# Mutating a minibinder against an HD domain-containing protein

Our target is an HD domain-containing protein from Pseudomonadota.

Here is its sequence: MTPRSIQEIRDPGLEAQVEPLYGAGLPYHNFQHAIDTINAAEHITRRCMEEGIRVDHEVVYYALLFHDAGFRENHAALGFATKEAYSADLAALQLGARDVLRRTIDKVVAAILSTHKEASFVTVEQKTVRAADLSGLAADYDTFVKNSADLKTEHEMFNSTILTWREWVNHTSGTIRFYLSQEIRLTSYFVNAMGESAFHQAVRMNLERLVAEA

And here is the starting binder: DDEDNEREIRGLRDRIRFAINILRQFLERHRRRRRRRRRRRRFSRRERRLLIRILKRIIALIREYREARR

Computed backbone of the complex, before any changes:
């Protein structure tokens, strides 16, 4: 009784329906980012299965597919407190219309909400989704820098401002250090031979290099 | 500015289309269940709540779309 992998669960029809919500897209929070996080979660959940850690792969897949769907527009005008809350509403509507179980939908909503920077993330699914969403911080340095540049462009768009690279690095350093202060790791499987989080180690190395080169 | 407004209008149009497609899926699945069971059945309590939620979302999106086009 092997649970289906995320790749086996992927639903191209659903993805085609969701993709227009991302549209032409934001520089970083776009449909390709959603797909990249799903691919990261495939790796994460495969390792969890090898270690006997049970994860609801369907919840993780749905949550990541929708998690940034609400970022493109003014969520407050629609009555939502956060972009993540709006994204979760879009997921709940679509999954409800597909007769996904209410229990599964509730877990998906909670997982999407857990992608908010300051949100709690306590269940294995929430930890999986959060780690997949932030996995780009632990990528190879060139990918990390490209993602950072895309986030800089978004920051400038949302705040109607222009930052130098040095100003952006000072700003984004604070955000990355905030993430480093959290237990953003998927269960004990991300612990290296020295008892440290391999994720946090990779992120720290990227941040140190980013700061040194600014 | 006109570029920001045009992007907002396009985004809202995409959202309205998405919500209408959800309504269609919901109604088609309900019709399939009725045919399969050979019964006329009313929406359950859960189905009614979801239908109302979908309709409220469509209405809110249309309202925002009309305001953005002013």
């Amino acid at each position: 009784m092997t649970p289906r992998s995320i790749q086996e669960i992927r639903d191209p029809g659903l993805e085609a329906q969701v993709e227009p919500l991302y549209g032409a897209g934001l520089p970083y929070h776009n449909f390709q980012h959603a797909i990249d996080t799903i691919n990261a979660a495939e790796h994460i959940t495969r390792r969890c299965m090898e270690e006997g850690i049970r994860v609801d792969h369907e919840v993780v897949y749905y949550a990541l597919l929708f998690h940034d769907a609400g970022f493109r527009e003014n969520h407050a005008a629609l009555g939502f407190a956060t972009k993540e809350a709006y994204s979760a509403d879009l997921a709940a509507l679509q999954l409800g219309a597909r007769d996904v179980l209410r229990r599964t939908i509730d877990k998906v909503v909670a997982a999407i909400l857990s992608t908010h920077k300051e949100a709690s993330f306590v269940t294995v699914e929430q930890k999986t989704v959060r780690a997949a969403d932030l996995s780009g911080l632990a990528a190879d340095y060139d990918t990390f820098v490209k993602n950072s540049a895309d986030l800089k462009t978004e920051h400038e768009m949302f705040n109607s401002t222009i930052l130098t690279w040095r100003e952006w690095v000072n700003h984004t350093s604070g955000t990355i250090r905030f993430y480093l202060s959290q237990e953003i790791r998927l269960t004990s499987y991300f612990v290296n031979a020295m008892g440290e989080s391999a994720f946090h180690q990779a992120v720290r190395m990227n941040l140190e290099r980013l700061v040194a080169e600014a | 500015d006109d570029e920001d407004n045009e992007r907002e209008i396009r985004g809202l149009r995409d959202r309205i289309r998405f919500a209408i497609n959800i309504l269609r899926q919901f109604l088609e699945r309900h019709r399939r269940r009725r045919r399969r069971r050979r019964r006329r059945r009313r929406f359950s309590r859960r189905e009614r709540r979801l239908l109302i939620r979908i309709l409220k979302r469509i209405i809110a999106l249309i309202r925002e779309y009309r305001e953005a086009r002013r």

Every structure and binding effect that follows comes from computation, not from measurement.

## The binder's first helix

We begin with Gln25Met, and modeling suggests that the binder loses a great deal of affinity. Gln25 hydrogen-bonds to the target's Gln94, while the mutant cannot be placed reliably on the target. That polar link may matter in this sequence. The starting design remains the current lead.

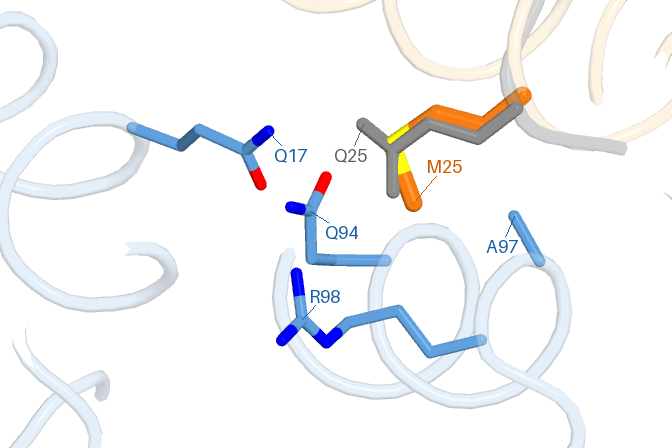
Gln25Met, with the old side chain in gray, the new one in orange, and target Gln17, Gln94, Ala97 and Arg98 in blue. The close-ups each come from a single predicted structure, whose polar contacts are dashed; the description keeps to bonds found in a majority of the models.

With the current lead as the baseline, Gly11Ser lowers predicted affinity. Glycine only grazes target Arg72 and Glu73, and serine adds a hydrogen bond to Glu73. But the binder's Asp14 loses its salt bridge to Arg72, which may outweigh the gain.

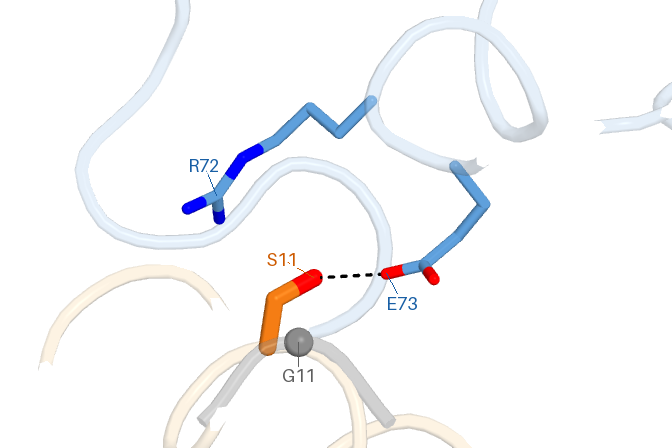
Gly11Ser beside target Arg72 and Glu73.

Next comes Phe26Met, and binding drops sharply, per the model. Methionine rests against target Ala97, which phenylalanine hardly reaches. The cost may lie elsewhere: binder Arg29 and Arg57 lose their packing against target Arg98 and Leu93, respectively.

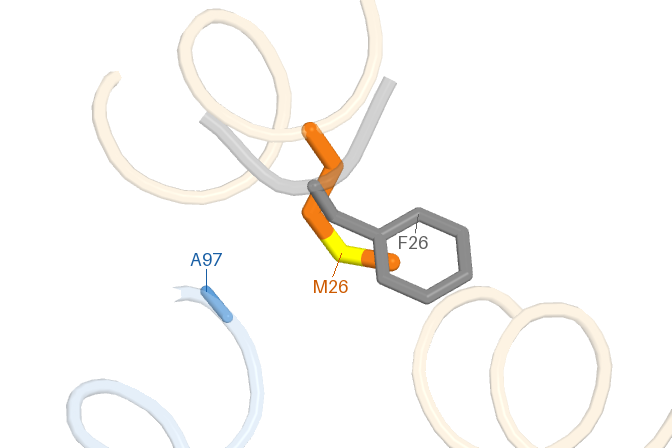
Phe26Met beside target Ala97.

## Both helices and the surface around target Leu93

With Phe18Val, Arg46Ile and Ile54Leu in place, predicted binding falls steeply, and no dependable complex emerges. In the lead, Phe18 nestles among target Gln17, Leu21, Leu90 and Gln94. On the second helix, Arg46 hydrogen-bonds to the backbone of target Val100, and Ile54 skims target Leu93. Valine may be too small to replace the ring, but this round cannot separate the mutations.

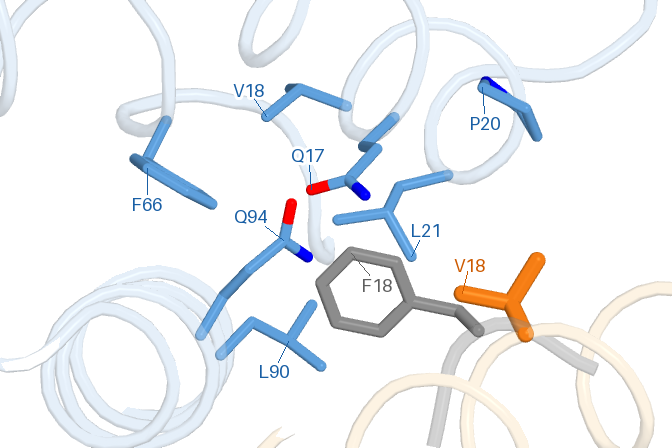
Phe18Val among target residues including Gln17, Leu21, Phe66, Leu90 and Gln94.

The combined Leu12Gln, Arg53Lys and Glu64Gln change is predicted to hurt binding. Lysine preserves arginine's salt bridge to target Asp89 and its packing with Leu93. Binder Gln12 has no lasting contact, where leucine brushed target Glu73, and Gln64 loosens the fit against target Ala77 and Leu78. That loosening could contribute, though it is not isolated.

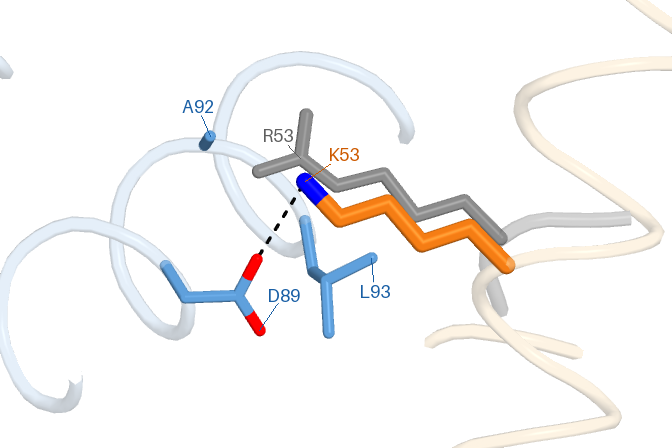
Arg53Lys with target Asp89, Ala92 and Leu93.

A quick look at Arg15Lys, Leu50Lys and Arg53Gln: in the model, they seem to hurt binding badly, leaving no trustworthy placement. The lead's Arg15 hydrogen-bonds to the target backbone at Leu21 and Ala69 and pairs with Glu73, while its Leu50 covers target Leu93 and Gly96. Disturbing that network, putting charge on a nonpolar patch, or giving up Arg53's salt bridge could each be responsible.

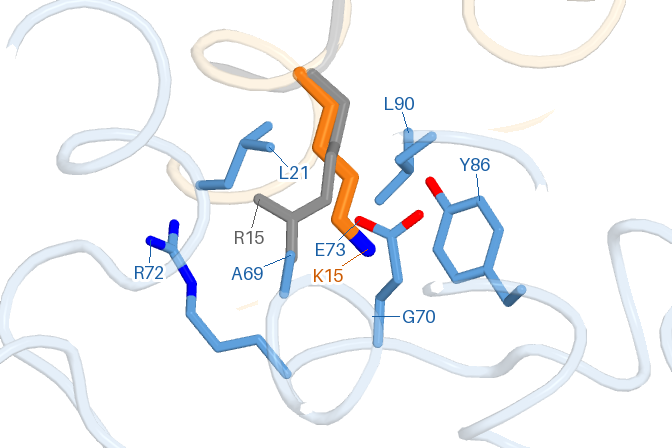
Arg15Lys, overlaid on the earlier design's pose, near target Leu21, Ala69, Arg72 and Glu73.

For Ile22Val, on the first helix, modeling suggests that the binder gains affinity. Both side chains sit against target Leu93 and Gln94, so those contacts do not explain why removing a carbon helps. Val22 goes forward in the current lead.

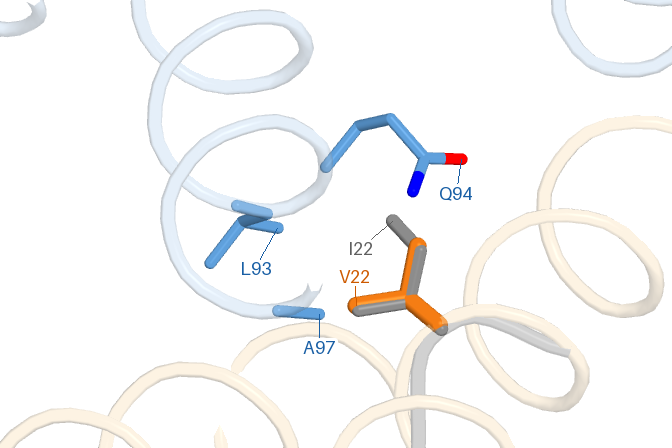
Ile22Val with target Leu93, Gln94 and Ala97.

## Along the first helix, from target Arg72 to Asp99

Against this new baseline, Gly11Ser, Asp14Asn and Gln25Met together greatly lower predicted affinity. Ser11 only skims target Arg72, and neutral Asn14 gives up the salt bridge to it. Met25 trades glutamine's hydrogen bonds, here to target Gln17 and Gln94, for packing against Ala97 and Arg98. The Arg72 bridge also vanishes with Gly11Ser alone, making it a reasonable suspect.

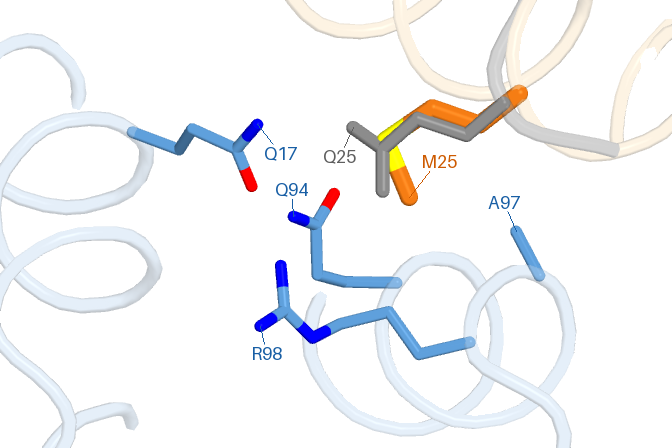
Gln25Met with target Gln17, Gln94, Ala97 and Arg98.

Phe26Met is now tried alongside Val22, and modeled binding drops sharply. Methionine again gains packing with target Ala97, while binder Arg29 and Arg57 lose theirs with target Arg98 and Leu93. A new salt bridge from Arg29 to target Asp99 apparently cannot compensate.

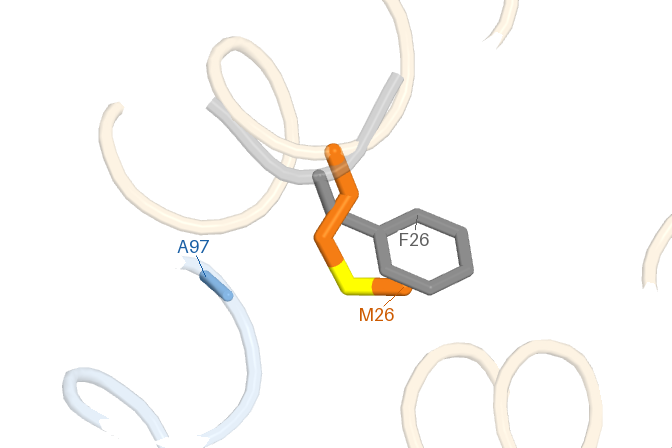
Phe26Met next to target Ala97.

With Arg33Gln in place, predicted binding stays about level. Glutamine loses the salt bridge to target Asp99, but the binder's Arg29, a helical turn away, forms one instead. One positive partner may be enough there. The current lead keeps Arg33.

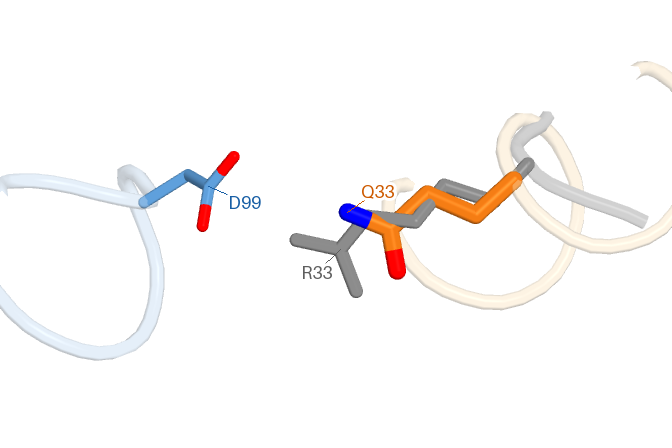
Arg33Gln beside target Asp99.

The Arg7Asp, Phe18Tyr and Val22Ile change hurts computed binding severely. Asp7 loses arginine's faint contact with target Arg72 and Met157, and Ile22 reverses the earlier favorable mutation. Tyr18 keeps target Leu21 and hydrogen-bonds to Gln94, but no longer packs with Phe66 or Leu90. Its hydroxyl may suit that greasy site poorly, although the binder's Asp14 also loses its salt bridge in this round.

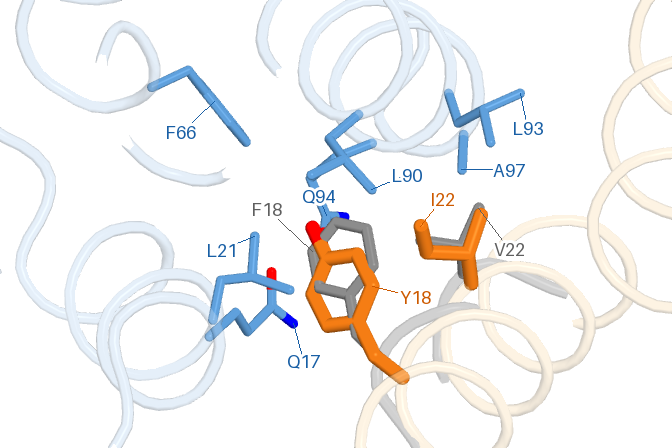
Phe18Tyr and Val22Ile among target residues including Leu21, Phe66, Leu90, Leu93 and Gln94.

## The patches around target Leu78 and Leu21

A quick pass on Glu64Asp: it seems to do considerable harm to predicted binding. On the second helix, glutamate lies against target Ala77 and Leu78, whereas aspartate scarcely reaches Leu78. The charge is unchanged, so length probably matters, though hydrogen bonds to target Glu73 and Ala97 are also lost elsewhere.

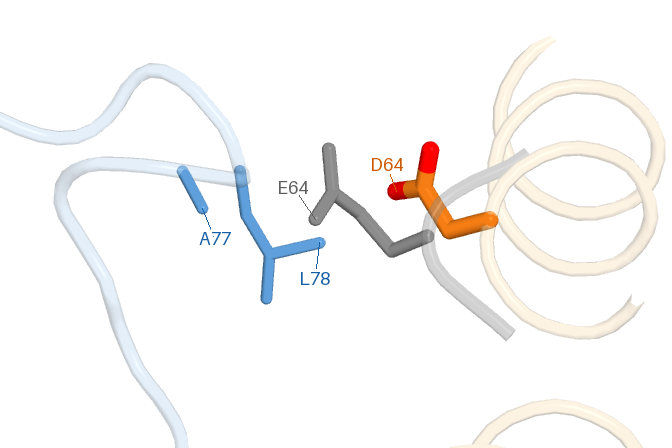
Glu64Asp with target Ala77 and Leu78.

With Phe18Glu, modeling suggests that the binder loses much of its affinity, and no bound arrangement is convincing. Consider what surrounds the ring in the current lead: target Leu21, Phe66, Leu90 and Gln94. Burying a carboxylate in this mostly nonpolar site would likely be expensive.

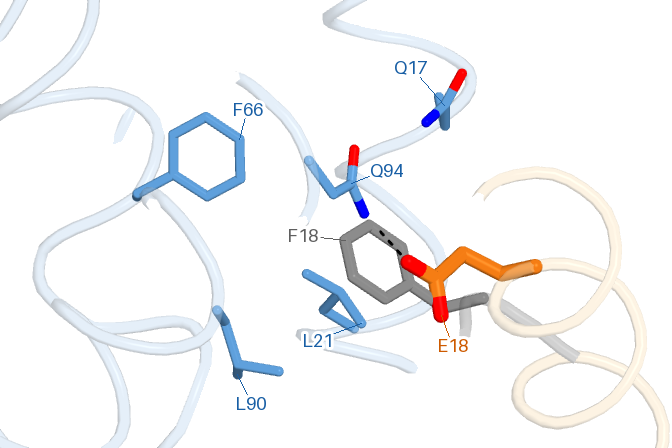
Phe18Glu with target Gln17, Leu21, Phe66, Leu90 and Gln94.

Relative to the current lead, Arg7Leu, Arg15His and Gln25Met together raise predicted affinity, and all three carry forward. Leu7 makes no steady contact, where arginine made little. His15 gives up arginine's salt bridge to target Glu73 and its hydrogen bond to Ala69, but retains hydrogen bonds to Tyr86 and the Leu21 backbone. Being mostly neutral, it may relieve repulsion from target Arg72.

Met25 again swaps hydrogen bonds for packing with target Ala97 and Arg98. Meanwhile, binder Arg29 pairs with target Asp99, and binder Arg57 reaches target Tyr86. Since both earlier designs with Met25 fare poorly, its effect probably depends on context, and no single mutation can take the credit.

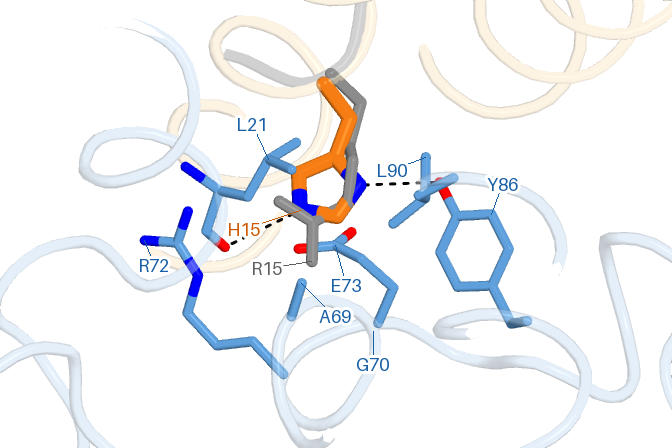
Arg15His among target residues including Leu21, Ala69, Arg72, Glu73 and Tyr86.

## The target's acidic residues and Tyr86

Now take Phe26Glu, Arg33Leu and Arg53Ile: binding plunges, per the model, and the binder's position becomes uncertain. An acid replaces the ring near target Ala97, and nonpolar residues replace the arginines paired with target Asp99 and Asp89. Since Arg33Gln is tolerated in an earlier lead, the other two positions look more suspect, but that is an inference.

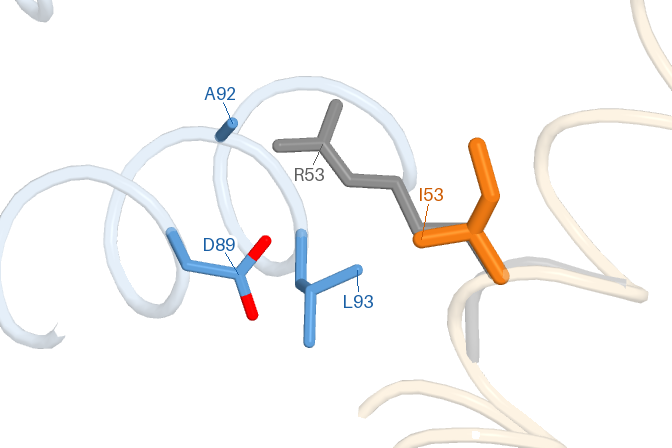
Arg53Ile, overlaid on the earlier design's pose, with target Asp89, Ala92 and Leu93.

With Leu12Val, Leu61His and Glu64Arg in place, predicted binding falls. Val12, like leucine, only brushes target Glu73. His61 keeps target Leu78 and adds a hydrogen bond to Tyr86, while binder Arg64 keeps its packing and adds a salt bridge to target Glu73. Those gains do not explain the decline, but binder Phe18 loses touch with target Phe66, which might.

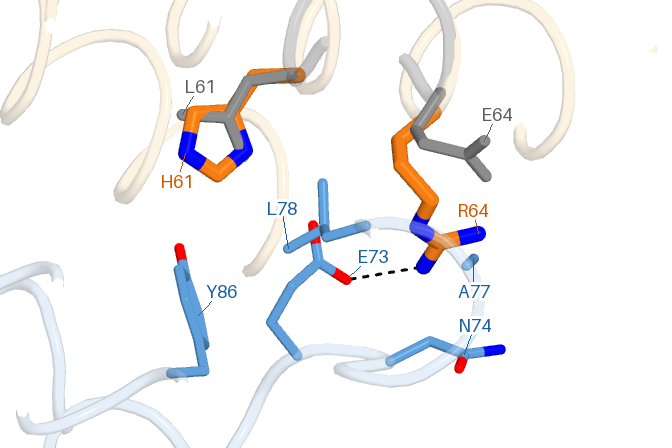
Glu64Arg and Leu61His with target Glu73, Asn74, Ala77, Leu78 and Tyr86.

## The whole interface

The best design overall carries Arg7Leu, Arg15His, Ile22Val and Gln25Met. It is predicted to bind far better than the starting design, with a confidently modeled interface.

Here is its sequence: DDEDNELEIRGLRDHIRFAINVLRMFLERHRRRRRRRRRRRRFSRRERRLLIRILKRIIALIREYREARR

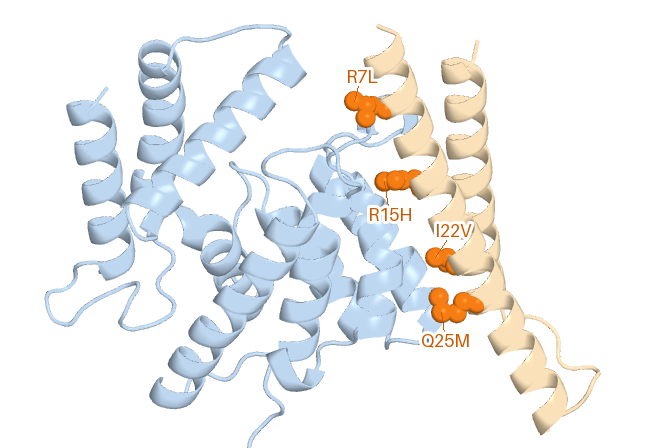
The final complex, with the target in pale blue, the binder in pale orange, and side chains that differ from the start as orange spheres.

So what does this target want? The predictions favor a nonpolar center on the binder: phenylalanine at 18 against target Leu21, Phe66 and Leu90, with a compact valine at 22 and leucine at 50 against target Leu93. Around it, they favor an acid at 14 for target Arg72, positive residues at 53 and 57 for target Asp89, and an arginine at 29 or 33 for target Asp99. Binder Leu61 and the long side chain of Glu64 cover target Leu78. His15 and Met25 are supported only as a set with Leu7.

The predictions argue against an acid at binder position 18, and less directly against valine or tyrosine there. They also disfavor serine at 11, methionine at 26 and aspartate at 64, and they suggest caution whenever a new contact comes at the expense of an established one.